Biochemist: The target is a PqqD family protein from Lysobacter, with this sequence: MNADDSVRKADGVRWRPVPQAECLMVFSPHSGRIHWLALDTWLLFELCDGRNVDAVARGYAELAGDKLGGGDARARAERGLASLLGSRLIEAAPA

The starting antibody Fv, numbered sequentially along each chain, is: VH: EVKLLESGPGLVAPSESLSITCTISGFSVTDAFLSWIRQPPGKGLEWLGVIDPKGNTEFNSLFKSRLSITRDNSKSQVFLEMDSLQTDDTAMYYCAKSWSEDPSYYWGQGTSVTVSS VL: EIVMTQSPKFMSTSIGDRVNITCKATQNIGWWLTWYQQKPGQSPQALIFLADFRLTGVPARFTGSGSGTDFTLTINNVKSEDLADYFCLQEYEYPYTFGSGTKLEIK

A model of the two together, with the target as the first chain:
Amino acid sequence: MNADDSVRKADGVRWRPVPQAECLMVFSPHSGRIHWLALDTWLLFELCDGRNVDAVARGYAELAGDKLGGGDARARAERGLASLLGSRLIEAAPA
Amino acid sequence: EVKLLESGPGLVAPSESLSITCTISGFSVTDAFLSWIRQPPGKGLEWLGVIDPKGNTEFNSLFKSRLSITRDNSKSQVFLEMDSLQTDDTAMYYCAKSWSEDPSYYWGQGTSVTVSS
Amino acid sequence: EIVMTQSPKFMSTSIGDRVNITCKATQNIGWWLTWYQQKPGQSPQALIFLADFRLTGVPARFTGSGSGTDFTLTINNVKSEDLADYFCLQEYEYPYTFGSGTKLEIK
């Protein structure tokens, strides 16, 4: 997954917040399963609106408020995006 | 194999309390949403409340002051407590599983509760 | 709380007919609607979740449609075993609420 690739929520996925459980429930017709996204992965999923991976990483670093230890926000964002892509909850496309 | 089985008192006197146990097998109580629903004779379904995977509860506002939902994870049981029963609380009481990684819905067969002197 | 208005309350139909049962929500619930069937003397069983996804084992003659506020359960080619009460349930926000139900009878 390259920095210039665009990422968006996969076609047909449906979701709702479950605030009391601090998670997002996402159904994917591609996986046939319900996925429970913890707060970090939920934030990344929200940012997948067609912007590129670099923009997701910047937004994640800004909104998470995480104490990043230098460049860790990018690496965490990329791992989260890879997880979302592997679960078929997002799609990636070359710029 | 997923199963839910409700066990309750059958007959309750007015103003007394109700306690119903839902015994679960085939999944962990911490992996799904577990709801309580009742159905008065010849009437529709009334959602009473839910316990989520983390143990948080939510209740129907009409019953909230009288309801408690708890669970014992080691026994695979979920409990409904209802106080101050009246005759219009006579109903079939169900526990139901929804929303886990598997998009599946299971109901118990229900337990009948009659409130009568 | 969200009110689910279900219609018709009662329907009498013939084997082979097409039946439409509707639920209307008082606010936008997206697609967070489940259809249930309750045969006489039985507990409810889910047919359709997320407005239009059929649960495993549910016959293809049952279809769900709609989103937002207006939802339809369609039963094509009605069979004698479809004699039941049908309910919608919104699972968008607490408290969850059922429709009042539709009793389907077969002539």

Where does it sit?

Structural biologist: Across strands bearing the target's hydrophobic V18, M25, F27, I34 and W36 and positively charged R14, R16 and R33, beside helical Q20 and A21. All structures and outcomes here are computed, with no measurements behind them.

Biochemist: Does the first step, heavy-chain F33E, make the antibody stick better?

Structural biologist: No, predicted binding worsens. In CDR-H1, F33 rests against target V18 and W36. The mutant cannot be placed reliably, but a charge probably suits that greasy patch poorly.

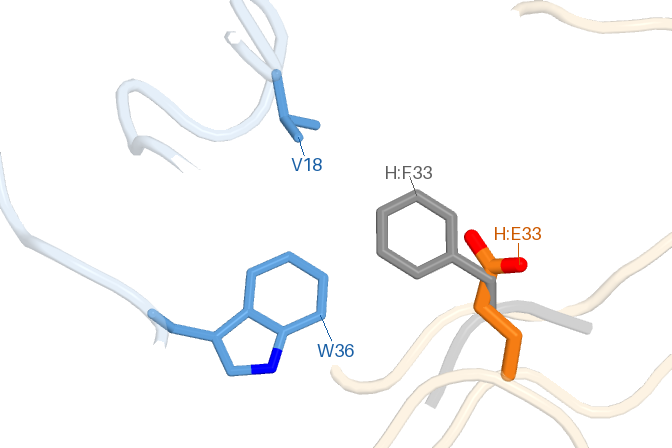
Heavy-chain F33E by target V18 and W36, with the old side chain gray, the new orange and target residues blue. Only one of the repeated predictions is pictured each time, with dashes for its possible hydrogen bonds; a bond that most other predictions lack is treated as absent in the text.

Biochemist: If the running best acquires light-chain Y94F, which way does binding move?

Structural biologist: Nowhere, in the prediction, so it isn't kept. This CDR-L3 tyrosine grazes target Q20. Phenylalanine sits more snugly there without benefit, and the hydroxyl seems dispensable.

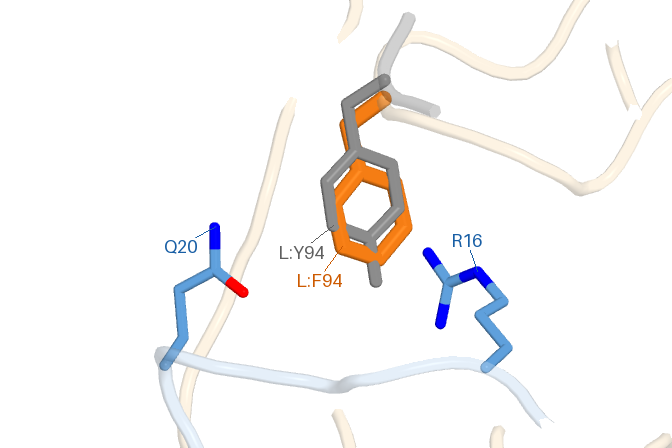
Light-chain Y94F by target R16 and Q20.

Biochemist: Does heavy-chain F33I + light-chain L50F hold on as well as before?

Structural biologist: No, less well, as modelled. Originally F33 meets target V18 and W36, while L50 in CDR-L2 touches target F27 and makes a backbone hydrogen bond to R14. Both replacements stay hydrophobic, suggesting shape matters, but their contacts are uncertain and neither can be singled out.

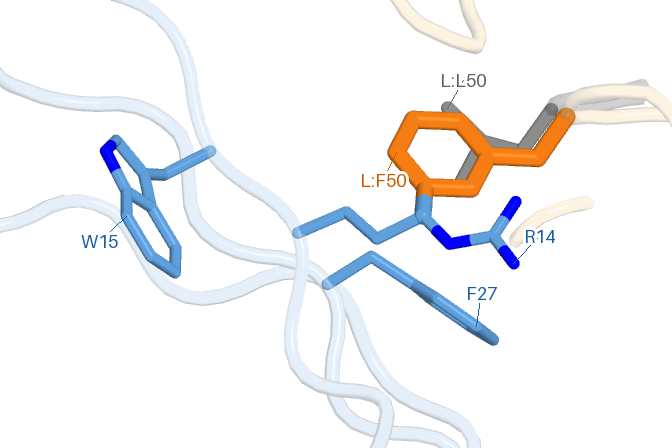
Light-chain L50F by target R14, W15 and F27.

Biochemist: Is heavy-chain K54G + P103K with light-chain L50F + D52A a stronger or weaker candidate?

Structural biologist: Far weaker, by prediction, with no dependable structure. The mutations remove light-chain D52's salt bridge to target R14 and alter L50. They also endanger heavy-chain K54's hydrogen bond to the target's A21 backbone and P103's fit against target F27 and I34.

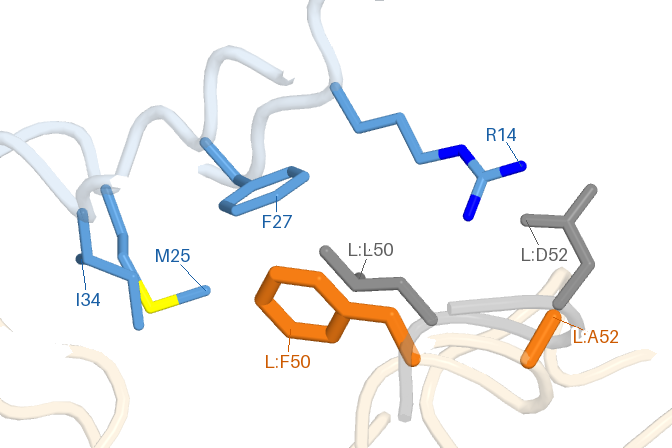
Light-chain L50F + D52A by target R14, M25, F27 and I34.

Biochemist: If I introduce light-chain F53K, does binding go down?

Structural biologist: Yes, it is predicted to drop. This CDR-L2 ring lies against target R14, F27 and P29. Lysine's placement is unresolved, but it offers no flat face, and the arginine may repel it.

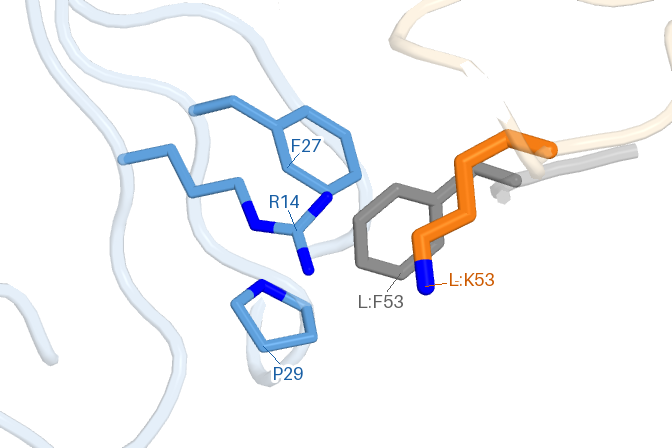
Light-chain F53K by target R14, F27 and P29.

Biochemist: How would you categorise heavy-chain E101L?

Structural biologist: As affinity-reducing, in the model. In CDR-H3, E101 forms a salt bridge with target R33 and a backbone-to-backbone hydrogen bond with I34. No trustworthy arrangement emerges for leucine, plausibly because it cannot provide that charge pairing.

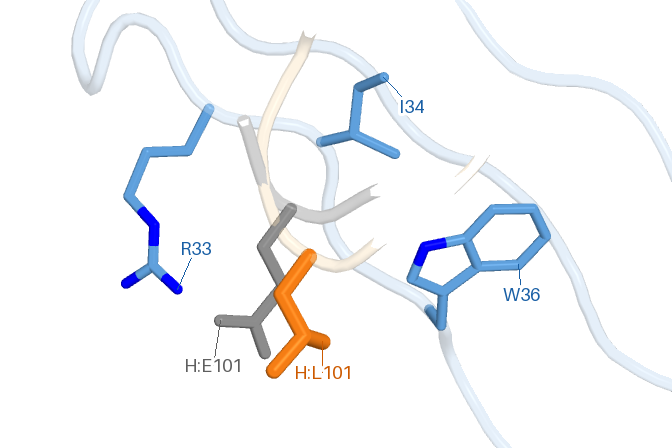
Heavy-chain E101L by target R33, I34 and W36.

Biochemist: Does heavy-chain D52E + light-chain Y94W improve binding?

Structural biologist: No, predicted binding stays roughly level. The longer CDR-H2 acid brushes target V18 and Q20 instead of Q20 and A21, and tryptophan finds no lasting contact. Heavy-chain F33 loses target V18, and heavy-chain N56 loses its hydrogen bond to Q20's backbone, at little apparent cost.

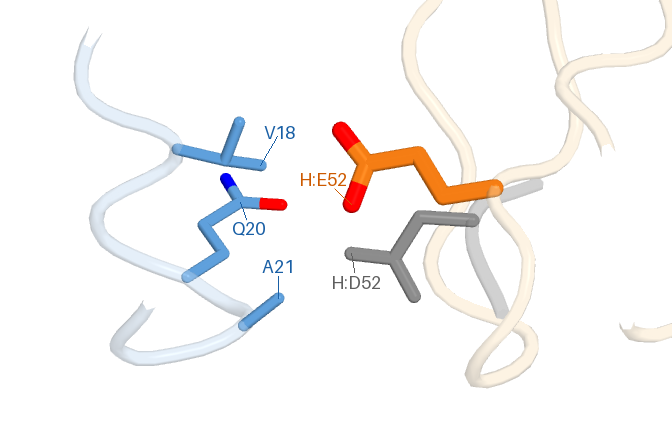
Heavy-chain D52E by target V18, Q20 and A21.

Biochemist: Where would heavy-chain E101K + light-chain F53K move binding?

Structural biologist: Downward, the prediction says. The geometry is uncertain, but lysines replace the partners of target R33 and R14, so repulsion is plausible. F53K is already unfavorable alone, leaving E101K's share unknown.

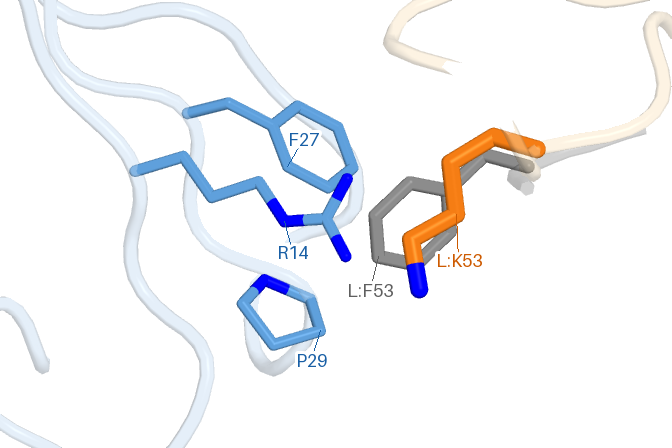
Light-chain F53K by target R14, F27 and P29.

Biochemist: Does heavy-chain S100N hold on equally well?

Structural biologist: No, its computed hold is weaker. This CDR-H3 serine only skims target I34 and W36. Asparagine might crowd the loop, but without a reliable structure the contacts don't explain the loss.

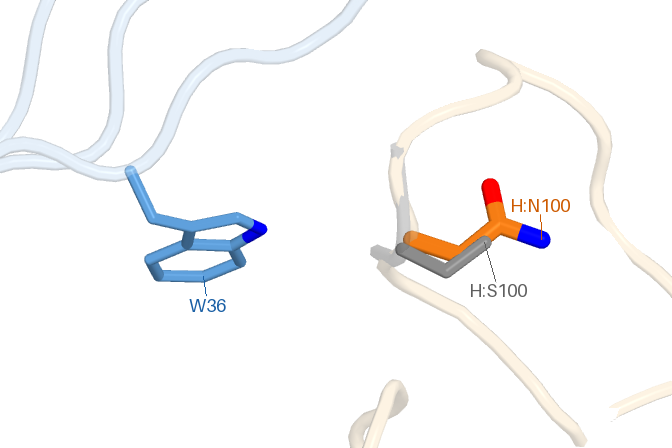
Heavy-chain S100N by target W36.

Biochemist: Is heavy-chain P103I + light-chain Y94R stronger or weaker?

Structural biologist: Much weaker, as predicted, so the start remains the running best. Proline contacts target F27 and I34 and may brace CDR-H3, while arginine adds charge where tyrosine grazes target Q20. Either could matter, and the new contacts are unclear.

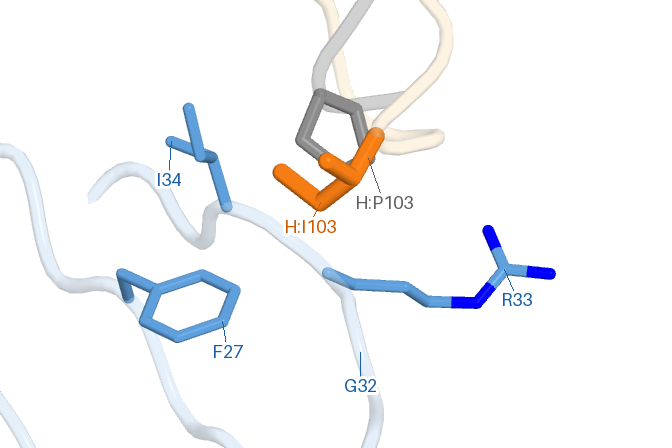
Heavy-chain P103I by target F27, G32, R33 and I34.

Biochemist: If I introduce heavy-chain P53F, does binding fall?

Structural biologist: No, predicted binding rises, making this the running best. The CDR-H2 proline has no stable target contact, whereas phenylalanine reaches target W36. Covering more of that aromatic surface probably explains the gain.

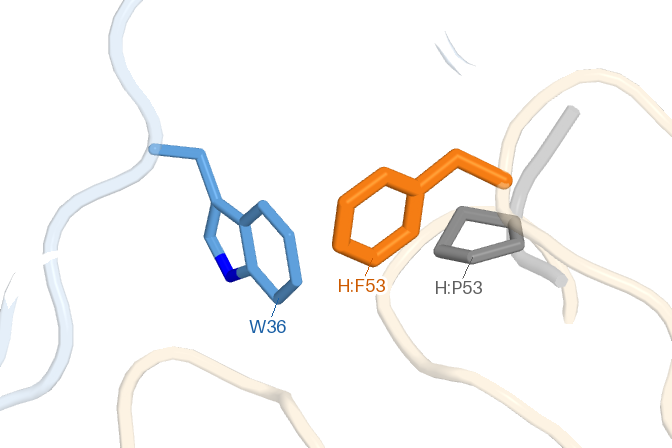
Heavy-chain P53F by target W36.

Biochemist: What category fits heavy-chain D102E?

Structural biologist: Affinity-neutral, by prediction, so it isn't carried forward from this step. The CDR-H3 aspartate has no steady partner, while the longer glutamate forms a salt bridge with target R33. The cost of shedding water may cancel the attraction.

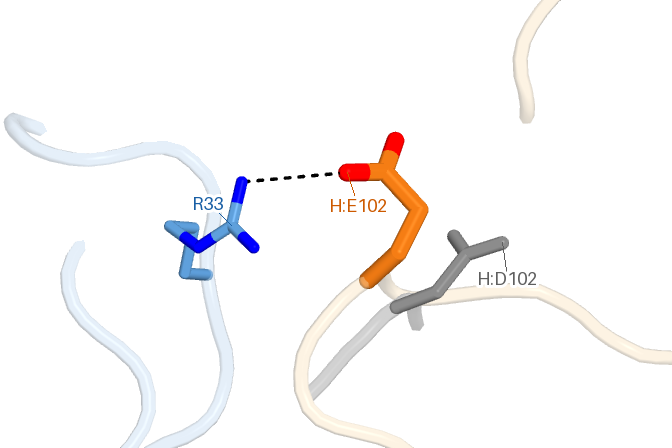
Heavy-chain D102E by target R33.

Biochemist: Does light-chain E91D make it stick better?

Structural biologist: Yes, modelled binding improves, and the mutation is kept. Both CDR-L3 acids make a backbone hydrogen bond to target R16, so the contacts don't explain why the shorter one does better.

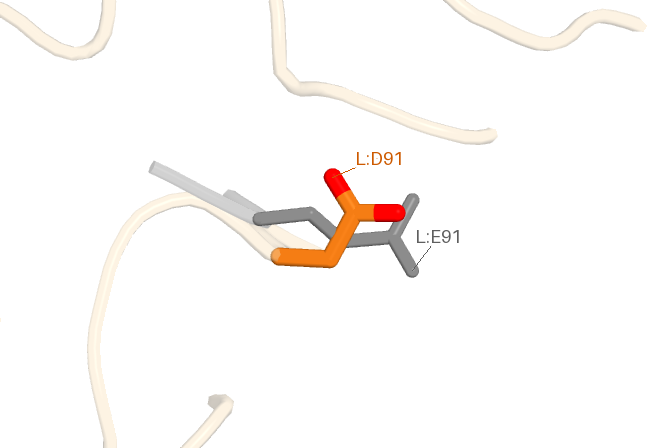
Light-chain E91D, with no target residue near enough to draw.

Biochemist: Suppose the running best acquires heavy-chain D52L + light-chain L55H. Which direction then?

Structural biologist: Upward, in the prediction, and both are kept. Leucine settles against target Q20, which aspartate only brushes, while light-chain position 55 has no steady target contact either way. Heavy-chain F33 gains target A21, P103 gains F27, and S100 gains a backbone hydrogen bond to W36. Heavy-chain F53 and K54 lose target C23 and A21, respectively. The loops may be reseating, though neither mutation is tested alone.

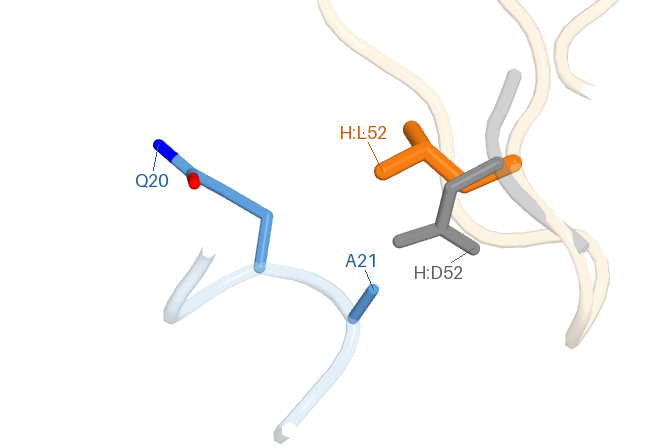
Heavy-chain D52L by target Q20 and A21.

Biochemist: Does heavy-chain L52D + W99Y with light-chain F53Y + Y92E hold on as well?

Structural biologist: No, its predicted hold is far weaker. Aspartate again merely skims target Q20 and A21. Heavy-chain K54 regains A21, but heavy-chain F33, E58 and S100 lose their contacts with target A21, Q20 and W36, respectively. Both new tyrosines keep their predecessors' partners, and light-chain E92 keeps a backbone hydrogen bond to target R16. Undoing the reseating may contribute, but any of the four mutations could be responsible.

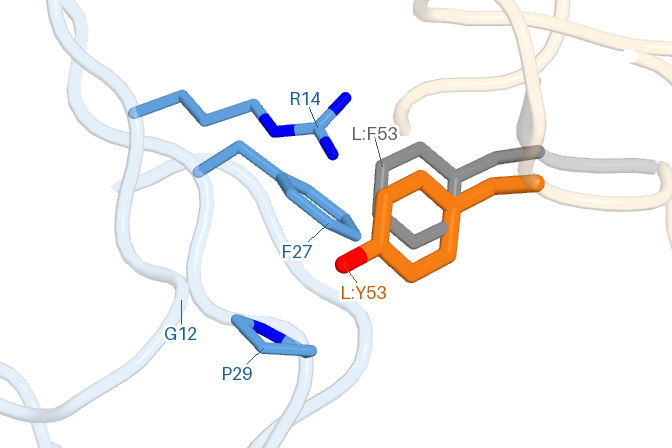
Light-chain F53Y by target R14, F27 and P29.

Biochemist: Would heavy-chain F33L + S100D be stronger or weaker?

Structural biologist: Weaker, the model suggests. Leucine keeps target W36 but loses V18 and A21, and aspartate loses the backbone hydrogen bond to W36. Heavy-chain P103 also leaves target F27. A hydrogen bond gained between light-chain Y96 and target R16 apparently cannot compensate.

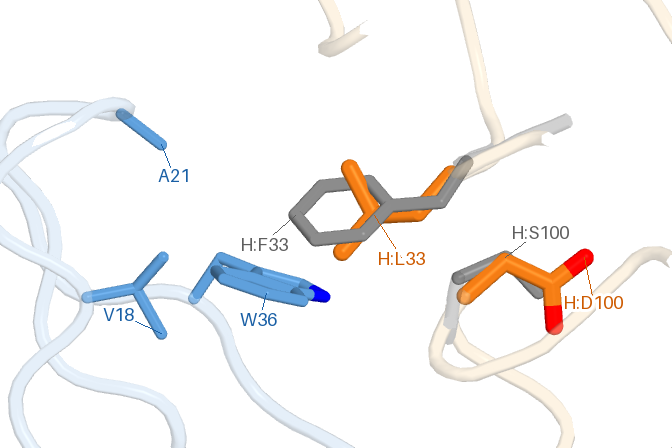
Heavy-chain F33L + S100D by target V18, A21 and W36.

Biochemist: With heavy-chain S100R + E101Q + P103L and light-chain F53Y, does binding go down?

Structural biologist: Yes, predicted binding drops steeply. Glutamine reduces the salt bridge with target R33 to a hydrogen bond, and leucine keeps target I34 but loses F27. The backbone bonds survive, arginine adds contact with target W36, and tyrosine retains the ring's partners. Lost charge pairing and packing may contribute, but neither is isolated.

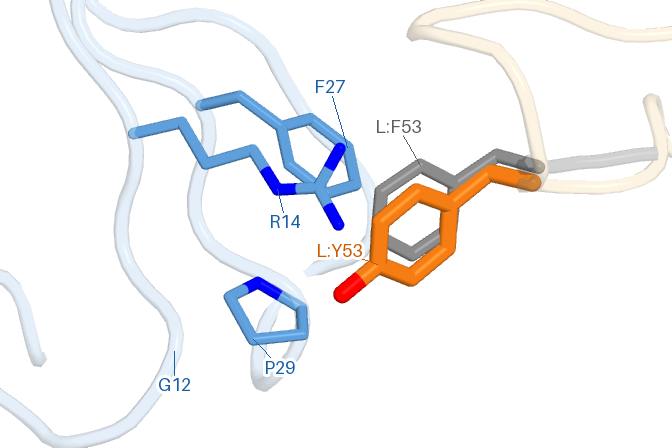
Light-chain F53Y by target G12, R14, F27 and P29.

Biochemist: How would you categorise heavy-chain D102E + Y105F with light-chain Y92W + Y94F?

Structural biologist: Affinity-enhancing, as computed, and all four are kept. In CDR-L3, W92 retains the backbone hydrogen bond to target R16 and now also lies against that residue, while F94 stays on target Q20. Heavy-chain E102 just reaches target R33, and position 105 still lacks a steady contact. Heavy-chain P103 gains target G32, light-chain W32 gains R14, and heavy-chain F33 loses A21. Tryptophan's broad ring suits arginine, but the credit belongs to the group.

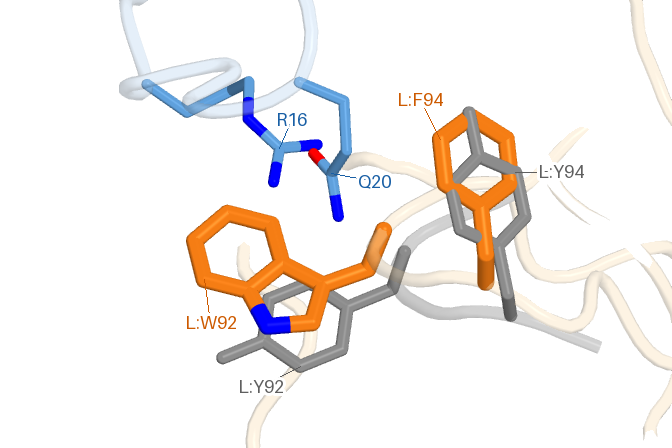
Light-chain Y92W + Y94F by target R16 and Q20.

Biochemist: Which design is best overall?

Structural biologist: The one carrying heavy-chain D52L + P53F + D102E + Y105F and light-chain L55H + E91D + Y92W + Y94F. It is predicted to bind far better than the start, with a confidently modelled interface: VH: EVKLLESGPGLVAPSESLSITCTISGFSVTDAFLSWIRQPPGKGLEWLGVILFKGNTEFNSLFKSRLSITRDNSKSQVFLEMDSLQTDDTAMYYCAKSWSEEPSFYWGQGTSVTVSS VL: EIVMTQSPKFMSTSIGDRVNITCKATQNIGWWLTWYQQKPGQSPQALIFLADFRHTGVPARFTGSGSGTDFTLTINNVKSEDLADYFCLQDWEFPYTFGSGTKLEIK

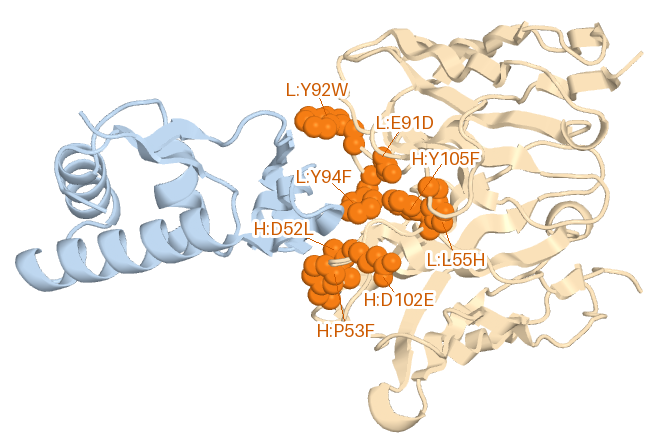
The final complex, with the target pale blue, the binder pale orange and changed side chains as orange spheres.

Biochemist: What does this target want from a binder?

Structural biologist: The predictions favor aromatic rings at heavy-chain 33, 53 and 99 around target W36, at light-chain 49 and 53 against target F27, and at light-chain 31, 32 and 92 along target R14 and R16. They favor acids at heavy-chain 101 and light-chain 52, paired with target R33 and R14. Heavy-chain L52, small S100, rigid P103 and the shorter acid at light-chain 91 complete the picture. Several of these preferences rest only on contacts or grouped mutations.

They disfavor charging heavy-chain F33 or light-chain F53, removing heavy-chain E101's charge, and enlarging heavy-chain S100. An extra contact, even a salt bridge, does not by itself ensure better predicted binding.